# Stepwise edits to a minibinder against a dual specificity protein phosphatase

The target is a dual specificity protein phosphatase from Neocopepoda.

Target sequence: MCVVLDYTEETNFHHLLIIASDWTINLNKLAANCRNISDEVFPGIHVGDKGAAKNAFYLKKVGISHVLNTAEGTRNGLVDTNAKFYKPFGINYKGLKLLDVAQTNISMYFQEVSDYIDEALRNGGKVLVNCMMGMSRSSTCVLAYLMLRQNMTAVEALTEVRKHRDIRPNDGFLRQLADLDNKLRRERGLLK

Starting binder sequence: MILTKKEKKELMKLFEKQVKKALKKGKITEETAKSFVETMEAYVKANDISAIAFALEFMEELN

Computed backbone of the complex, before any changes:
């Protein structure tokens, strides 16, 4: 149901702001159509889109202490945030300039992103991992963290994250996650 | 919801007043205050109602 504000022109615009504050969450859910801008997919780890990344006041309200932008950049498909953007909010920042194409070597960053996420959580913080849509680049990094630091298989990590957000890494990223999974299984004595 | 030019100007004045209050109370630095205002300006320019609402709520709670 659309709430029709029964204000005439020149009525108290301040009251409109108060009303907007009260129903903005409901309006955002209606406008979002079916997908939250971010979701907590594992204790302390949030996956989100460009909207979540740019809404720094929201991030402070939910207690995000660290942001990992897996799509840093100014072109289409990238999210134009940086350390300077987050500094006034006291939010720590790391950026990766990854394209969401199968040919992108995202696995070269798996240890680095896992260390960053682990650092945030060990210090009692919460991390937002974002890309443009919160579906591929960001989710792949979180899956790698779960495999490296929470000892999950790729299937276990993907299953857990998908309970909370409808993510879908591109096919190249899925292959790179499978490669990591096989490597970790060998190291942990789980293969044959 | 789309804000008129007049409404955008009044939102900025309201937010700036809240920022000045927080600065005077020592809740934020001058550098942070400038960044908050610049961030809100971007939200208002983009007509990002949810971001505006969270920013106003944040400042209300801070003060």
């Amino acid at each position: 149901m659309c709430v029709v504000l029964d204000y005439t022109e020149e009525t108290n615009f301040h009251h409109l702001l108060i009303i907007a504050s009260d129903w903005t969450i409901n309006l955002n859910k209606l406008a979002a159509n079916c997908r939250n801008i971010s979701d907590e997919v594992f204790p302390g780890i949030h996956v989100g889109d460009k909207g979540a990344a740019k809404n720094a006041f929201y991030l402070k309200k939910v207690g995000i202490s660290h942001v990992l932008n897996t799509a840093e950049g100014t072109r289409n498909g990238l999210v134009d945030t940086n350390a300077k953007f987050y500094k006034p909010f006291g939010i720590n920042y790391k950026g990766l300039k990854l394209l969401d194409v199968a040919q992108t070597n995202i696995s070269m960053y798996f240890q680095e992103v896992s260390d960053y996420i682990d650092e945030a959580l060990r210090n009692g913080g919460k991390v937002l991992v974002n890309c443009m849509m919160g579906m591929s680049r960001s989710s792949t990094c979180v899956l790698a963290y779960l495999m490296l630091r929470q000892n999950m298989t790729a299937v276990e990590a993907l299953t857990e994250v998908r309970k909370h957000r409808d993510i879908r890494p591109n096919d190249g990223f899925l292959r790179q996650l499978a490669d990591l999974d096989n490597k970790l299984r060998r190291e942990r004595g789980l293969l044959k | 919801m789309i804000l008129t030019k007049k409404e955008k100007k009044e939102l900025m004045k309201l937010f700036e007043k809240q920022v000045k209050k927080a600065l005077k109370k020592g809740k934020i630095t001058e550098e942070t205050a400038k960044s908050f205002v610049e961030t809100m300006e971007a939200y208002v320019k983009a007509n990002d109602i949810s971001a505006i609402a969270f920013a106003l709520e944040f400042m209300e709670e801070l003060n």

All structures and binding effects described here come from computation, not experiment.

## Phe54Leu

Phe54Leu, in the binder's third helix, is predicted to weaken binding. The original ring lies against target Phe57, Tyr58 and Lys61, whereas the leucine variant cannot be placed reliably. Keeping the position hydrophobic is apparently not enough, and the starting design remains the current lead.

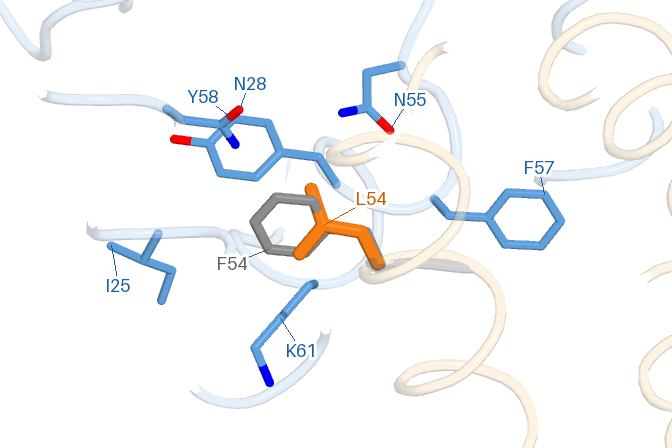
Phe54Leu, overlaid on the earlier pose, with the old side chain gray, the new one orange and target residues, including Phe57, Tyr58 and Lys61, blue. Dashes in these pictures mark polar contacts in a single prediction; the text counts only contacts that most of the models share.

## Glu10Met + Tyr43Asp

Predicted binding weakens with Glu10Met + Tyr43Asp. Binder Glu10, in helix 1, has no stable partner, while Tyr43, in helix 2, rests on target Phe57. The variant has no well-defined binding mode and is dropped. Trading an aromatic contact for a short, charged group is the likelier cause, although the edits are not separated.

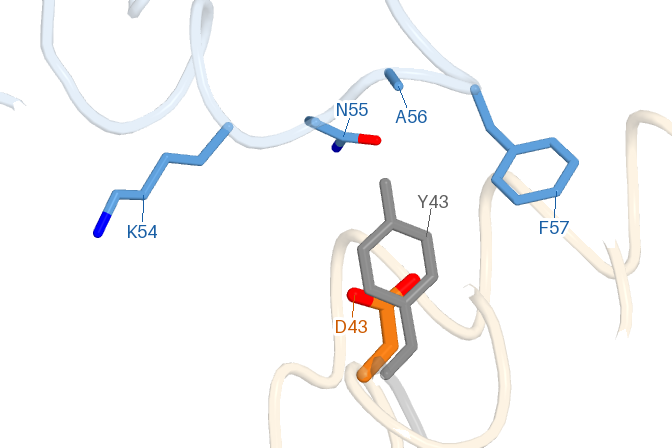
Tyr43Asp beside target Lys54, Asn55, Ala56 and Phe57.

## Glu57Leu

Glu57Leu, in helix 3, leaves predicted binding about the same. The glutamate's salt bridge to target Lys61 disappears, the binder shifts, and leucine finds no lasting contact. That bridge seems dispensable, but the edit brings no gain and is not kept.

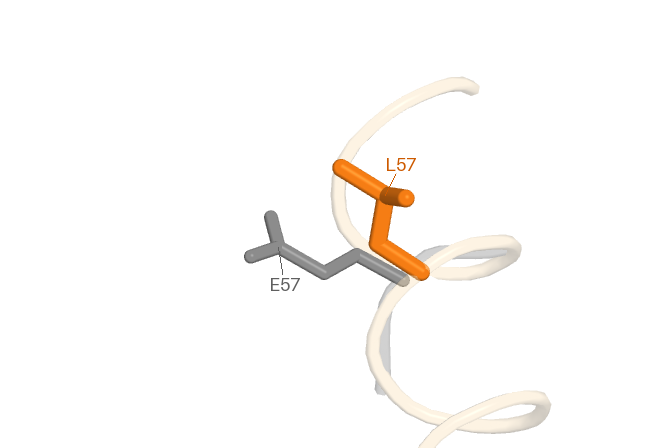
Glu57Leu, with the old binder overlaid on the new pose and no target residue near enough to draw.

## Phe36Tyr + Ile49Ser

Together, Phe36Tyr + Ile49Ser are predicted to weaken binding. Binder Phe36, in helix 2, nestles against target Phe57, Pro88 and Phe89; Ile49, in helix 3, makes no consistent contact. The variant's placement is uncertain, and it is discarded. A hydroxyl may suit that nonpolar patch poorly, or serine may destabilize helix 3.

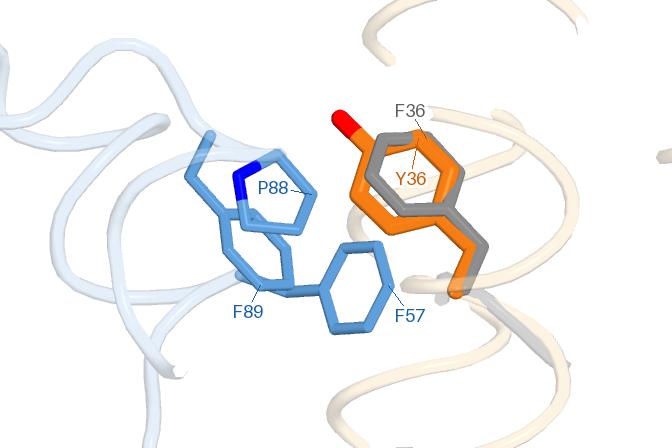
Phe36Tyr, overlaid on the earlier pose, with target Phe57, Pro88 and Phe89.

## Phe58Met

Phe58Met is expected to weaken binding. In the current lead, this helix 3 ring meets target Phe57 and Lys60, but with methionine no dependable complex emerges. A flexible chain may be a poor substitute for a flat, rigid ring here, and phenylalanine stays.

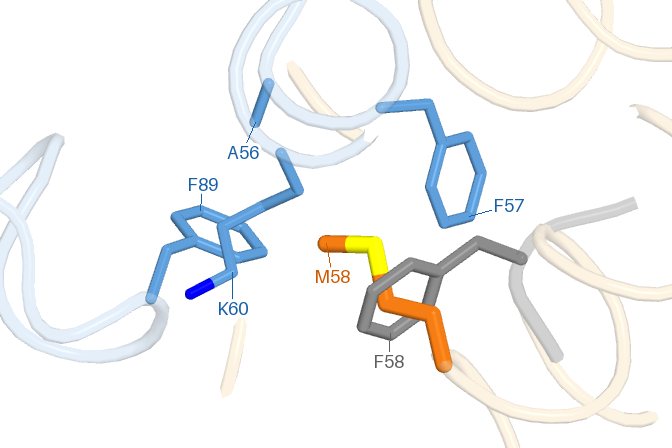
Phe58Met near target Ala56, Phe57, Lys60 and Phe89.

## Leu14Phe + Glu57Lys

The prediction for Leu14Phe + Glu57Lys is weaker binding. Binder Leu14, in helix 1, does not regularly touch the target, while Glu57 pairs with target Lys61. The variant finds no convincing orientation and is set aside. Since merely losing the bridge is tolerated, repulsion between lysines or the bulkier residue at position 14 may be responsible.

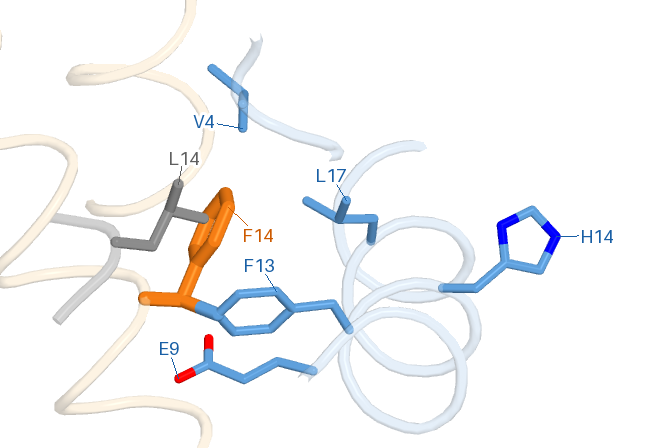
Leu14Phe with target Val4, Glu9, Phe13, His14 and Leu17.

## Glu10Leu + Tyr43Arg

Glu10Leu + Tyr43Arg is predicted to weaken binding. Binder Glu10 has no steady contact to lose, but the Tyr43 ring leans on target Phe57, and the edited binder cannot be positioned with confidence. Neither charge has fared well at position 43, which suggests a need for the ring, though position 10 changes both times. The current lead stands.

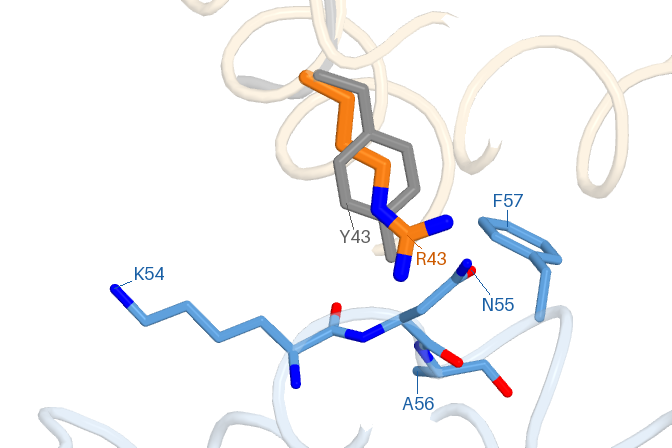
Tyr43Arg, overlaid on the earlier pose, beside target Lys54 through Phe57.

## Phe54Ser

Phe54Ser is predicted to strengthen binding greatly. Phenylalanine lies across target Phe57, Tyr58 and Lys61; with serine, the binder adopts a different pose, in which this residue still touches Tyr58 and hydrogen-bonds to target Asn55. A small polar side chain plausibly permits a fit that neither phenylalanine nor leucine allows. This variant becomes the current lead.

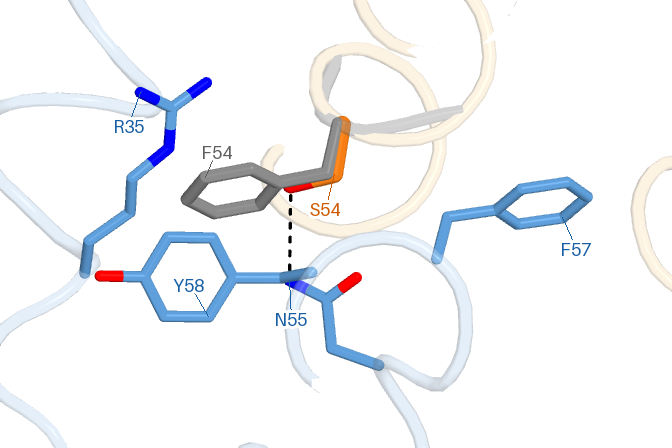
Phe54Ser, with the old binder overlaid on the new pose, among target Arg35, Asn55, Phe57 and Tyr58.

## Lys6Arg

Predicted binding is essentially unchanged by Lys6Arg, in helix 1. Lysine has no regular partner, whereas arginine lies against target Glu9 and Glu10 and hydrogen-bonds to the Glu9 backbone. The binder shifts, and its Glu7 meets target Phe13. Extra contacts evidently need not bring a gain, and the edit is not retained.

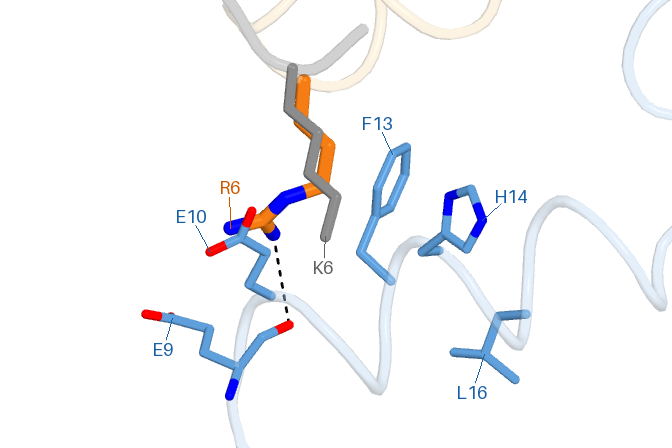
Lys6Arg near target Glu9, Glu10 and Phe13.

## Phe58Tyr

Phe58Tyr makes little difference to predicted binding. Although the pose moves, tyrosine touches target Phe57 and Lys60 as phenylalanine does. Set beside the earlier methionine result, this suggests that the ring matters and the hydroxyl is merely tolerated. The current lead keeps Phe58.

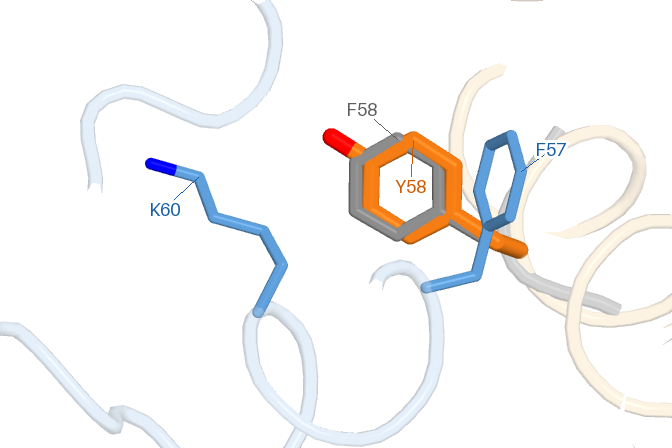
Phe58Tyr against target Phe57 and Lys60.

## Tyr43Val

Tyr43Val is predicted to weaken binding sharply. In the current lead, Tyr43 hydrogen-bonds to the backbone of target Lys54 and Ala56 while pressing against Lys54 and Phe57. The valine variant has no credible placement and is rejected. This single edit isolates the tyrosine's importance, which probably lies in a reach and a hydroxyl that valine lacks.

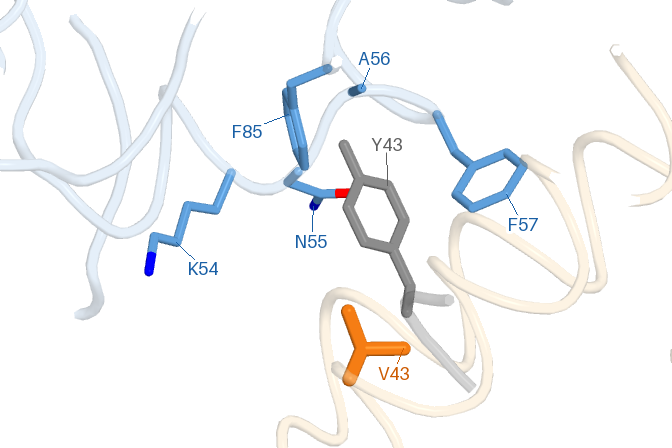
Tyr43Val with target Lys54, Ala56, Phe57 and Phe85.

## Lys6Gln + Ala51Asp

With Lys6Gln + Ala51Asp, modelled binding weakens. Binder position 6 has no stable contact before or after. In helix 3, aspartate keeps alanine's contact with target Asn55 and adds a hydrogen bond to it, but binder Tyr43 loses its packing against target Lys54. That loss, or the cost of partly burying a charge, may outweigh the new bond. Neither edit is kept.

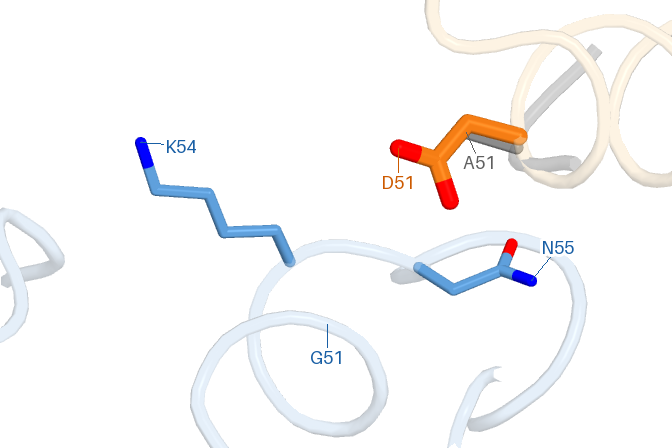
Ala51Asp beside target Gly51, Lys54 and Asn55.

## Ala51Ser + Glu57Leu

Ala51Ser + Glu57Leu is predicted to strengthen binding. Serine stays against target Asn55, while position 57 exchanges its salt bridge with target Lys61 for nonpolar contact with target Leu27. As the pose adjusts, binder Ser50 reaches target Cys34 and binder Leu56 also meets Leu27.

Glu57Leu alone is neutral in the starting design, so the pose that follows Phe54Ser may be what gives leucine a partner, although Ser51 could also contribute. Both edits enter the current lead.

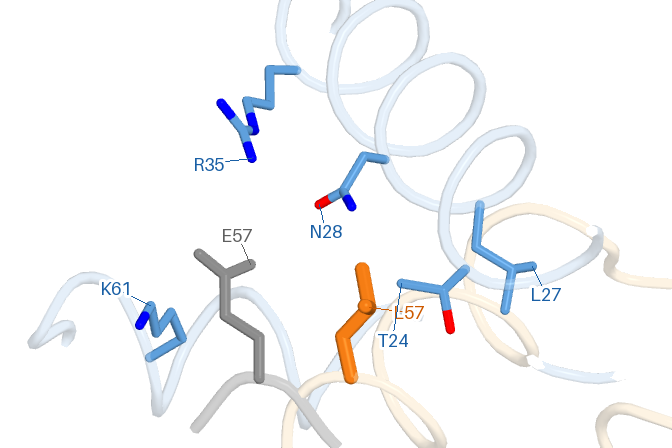
Glu57Leu among target Thr24, Leu27, Asn28, Arg35 and Lys61.

## Phe36Arg + Phe58Ala

Much weaker binding is predicted for Phe36Arg + Phe58Ala. Both binder rings contact target Phe57, with Phe36 also covering Pro88 and Phe89, and Phe58 reaching Lys60. Without them, the complex is poorly defined. Placing a charge in a nonpolar patch while removing a second ring probably dismantles the aromatic cluster, and the variant is dropped.

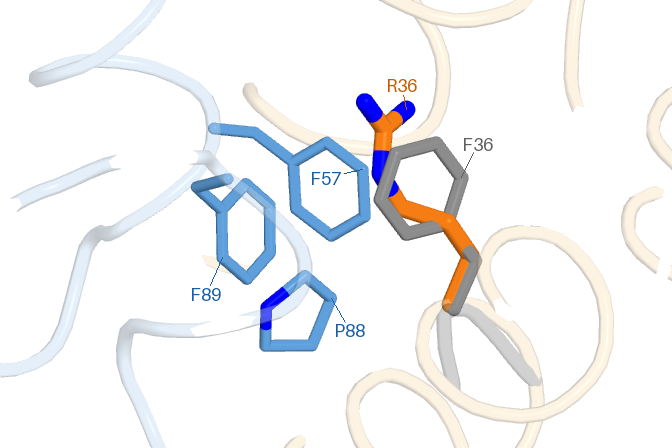
Phe36Arg, overlaid on the earlier pose, facing target Phe57, Pro88 and Phe89.

## Glu7Gln + Thr39Ile

This step, Glu7Gln + Thr39Ile, is expected to strengthen binding. Binder position 7, in helix 1, has no persistent contact in either form. In helix 2, threonine touches target Phe57, whereas isoleucine settles against target Phe85 and Phe89 in a shifted pose. A larger nonpolar side chain on those rings is the likelier explanation, though neither edit is tested alone. Both are carried forward.

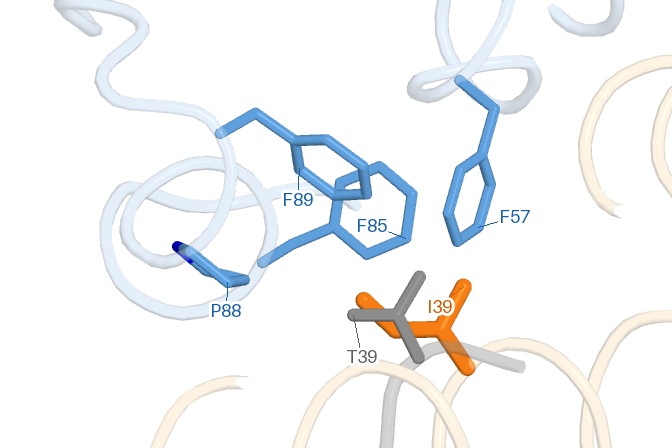
Thr39Ile with target Phe57, Phe85, Pro88 and Phe89.

## Phe36Lys + Glu61Arg

Phe36Lys + Glu61Arg is predicted to weaken binding severely. Binder Phe36 sits on target Phe57, Pro88 and Phe89, and Glu61, in helix 3, forms a salt bridge with target Lys61. The variant yields no trustworthy arrangement and is discarded. Either edit could be costly, since one charges a hydrophobic contact and the other turns attraction into likely repulsion.

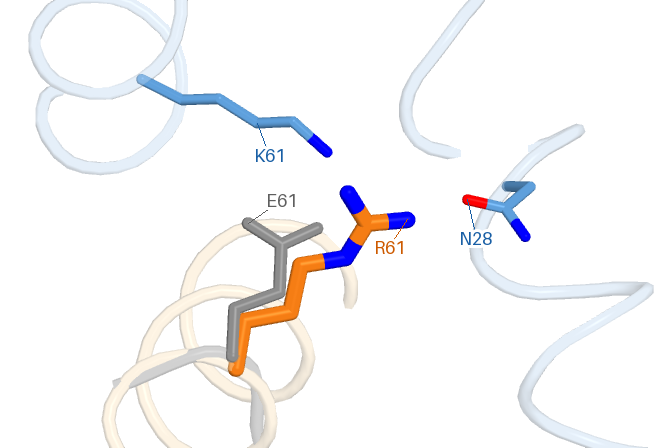
Glu61Arg, overlaid on the earlier pose, near target Asn28 and Lys61.

## Phe36Leu + Ala55Gly

Computed binding weakens greatly with Phe36Leu + Ala55Gly. The binder shifts, and leucine retains phenylalanine's partners, target Phe57, Pro88 and Phe89. In helix 3, however, glycine only grazes the Phe57 ring on which alanine rests. These modest contact changes do not fully explain so large a loss; poorer aromatic packing and glycine's tendency to loosen helices may both contribute. The current lead is unchanged.

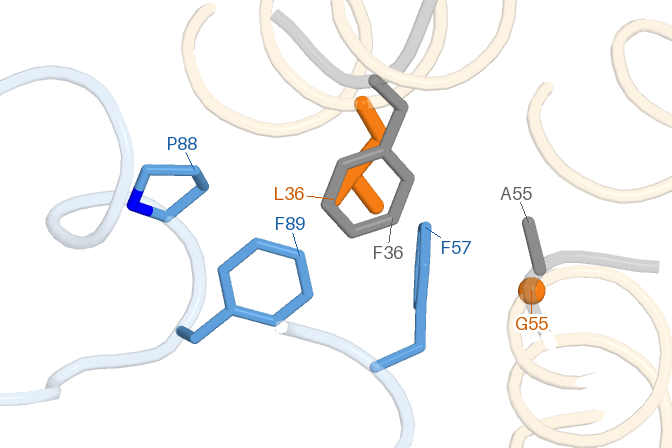
Phe36Leu + Ala55Gly around target Phe57, Pro88 and Phe89.

## Leu14Met + Tyr43Leu

Leu14Met + Tyr43Leu is predicted to weaken binding by a wide margin. Methionine gives binder position 14 a new contact with target Trp23, but Leu43 scarcely reaches target Phe57 and loses tyrosine's hold on target Lys54 and Ala56. The pose moves, and binder Ile39 parts from target Phe85. As with valine, an aliphatic group seems unable to replace the tyrosine, and the edits are not kept.

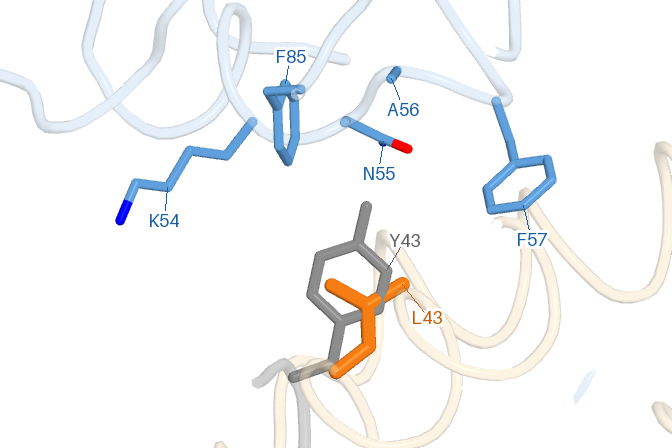
Tyr43Leu beside target Lys54, Ala56, Phe57 and Phe85.

## Glu7Gln + Thr39Ile + Ala51Ser + Phe54Ser + Glu57Leu

The best design overall carries these five edits and is predicted to bind far more strongly than the starting binder, with a confidently modelled interface.

Final binder sequence: MILTKKQKKELMKLFEKQVKKALKKGKITEETAKSFVEIMEAYVKANDISSIASALLFMEELN

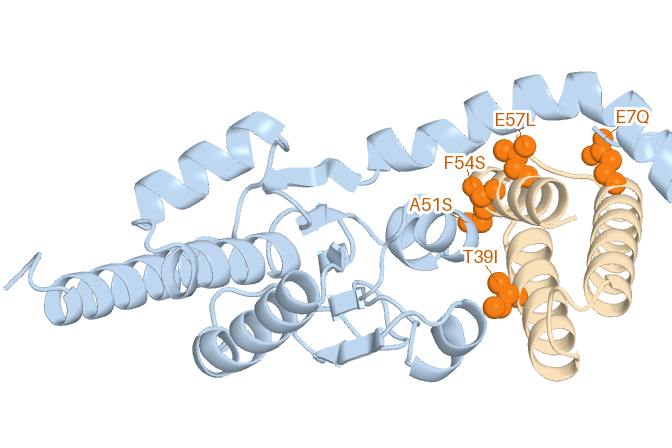
The whole final complex, with the target pale blue, the binder pale orange and side chains that differ from the start as orange spheres.

The predictions favor a binder that surrounds target Phe57 with its own Phe15, Phe36, Tyr43, Ala55 and Phe58. Position 43 does best as tyrosine, which combines ring packing with hydrogen bonds to the target backbone. Position 58 accepts phenylalanine or tyrosine. Position 36 appears to prefer phenylalanine, though it is only ever changed alongside another residue.

Around this core, they favor a small polar residue at binder position 54, where serine bonds to target Asn55, and probably a small uncharged one at 51. Aliphatic side chains appear to suit position 39, against target Phe85 and Phe89, and position 57, against target Leu27, while binder Glu61 complements target Lys61.

They disfavor charges at binder positions 36 and 43, loss of the rings at 36, 43 or 58, and bulky hydrophobic residues at 54. New contacts from helix 1 bring no evident benefit, and are not expected to make up for damage to the aromatic core.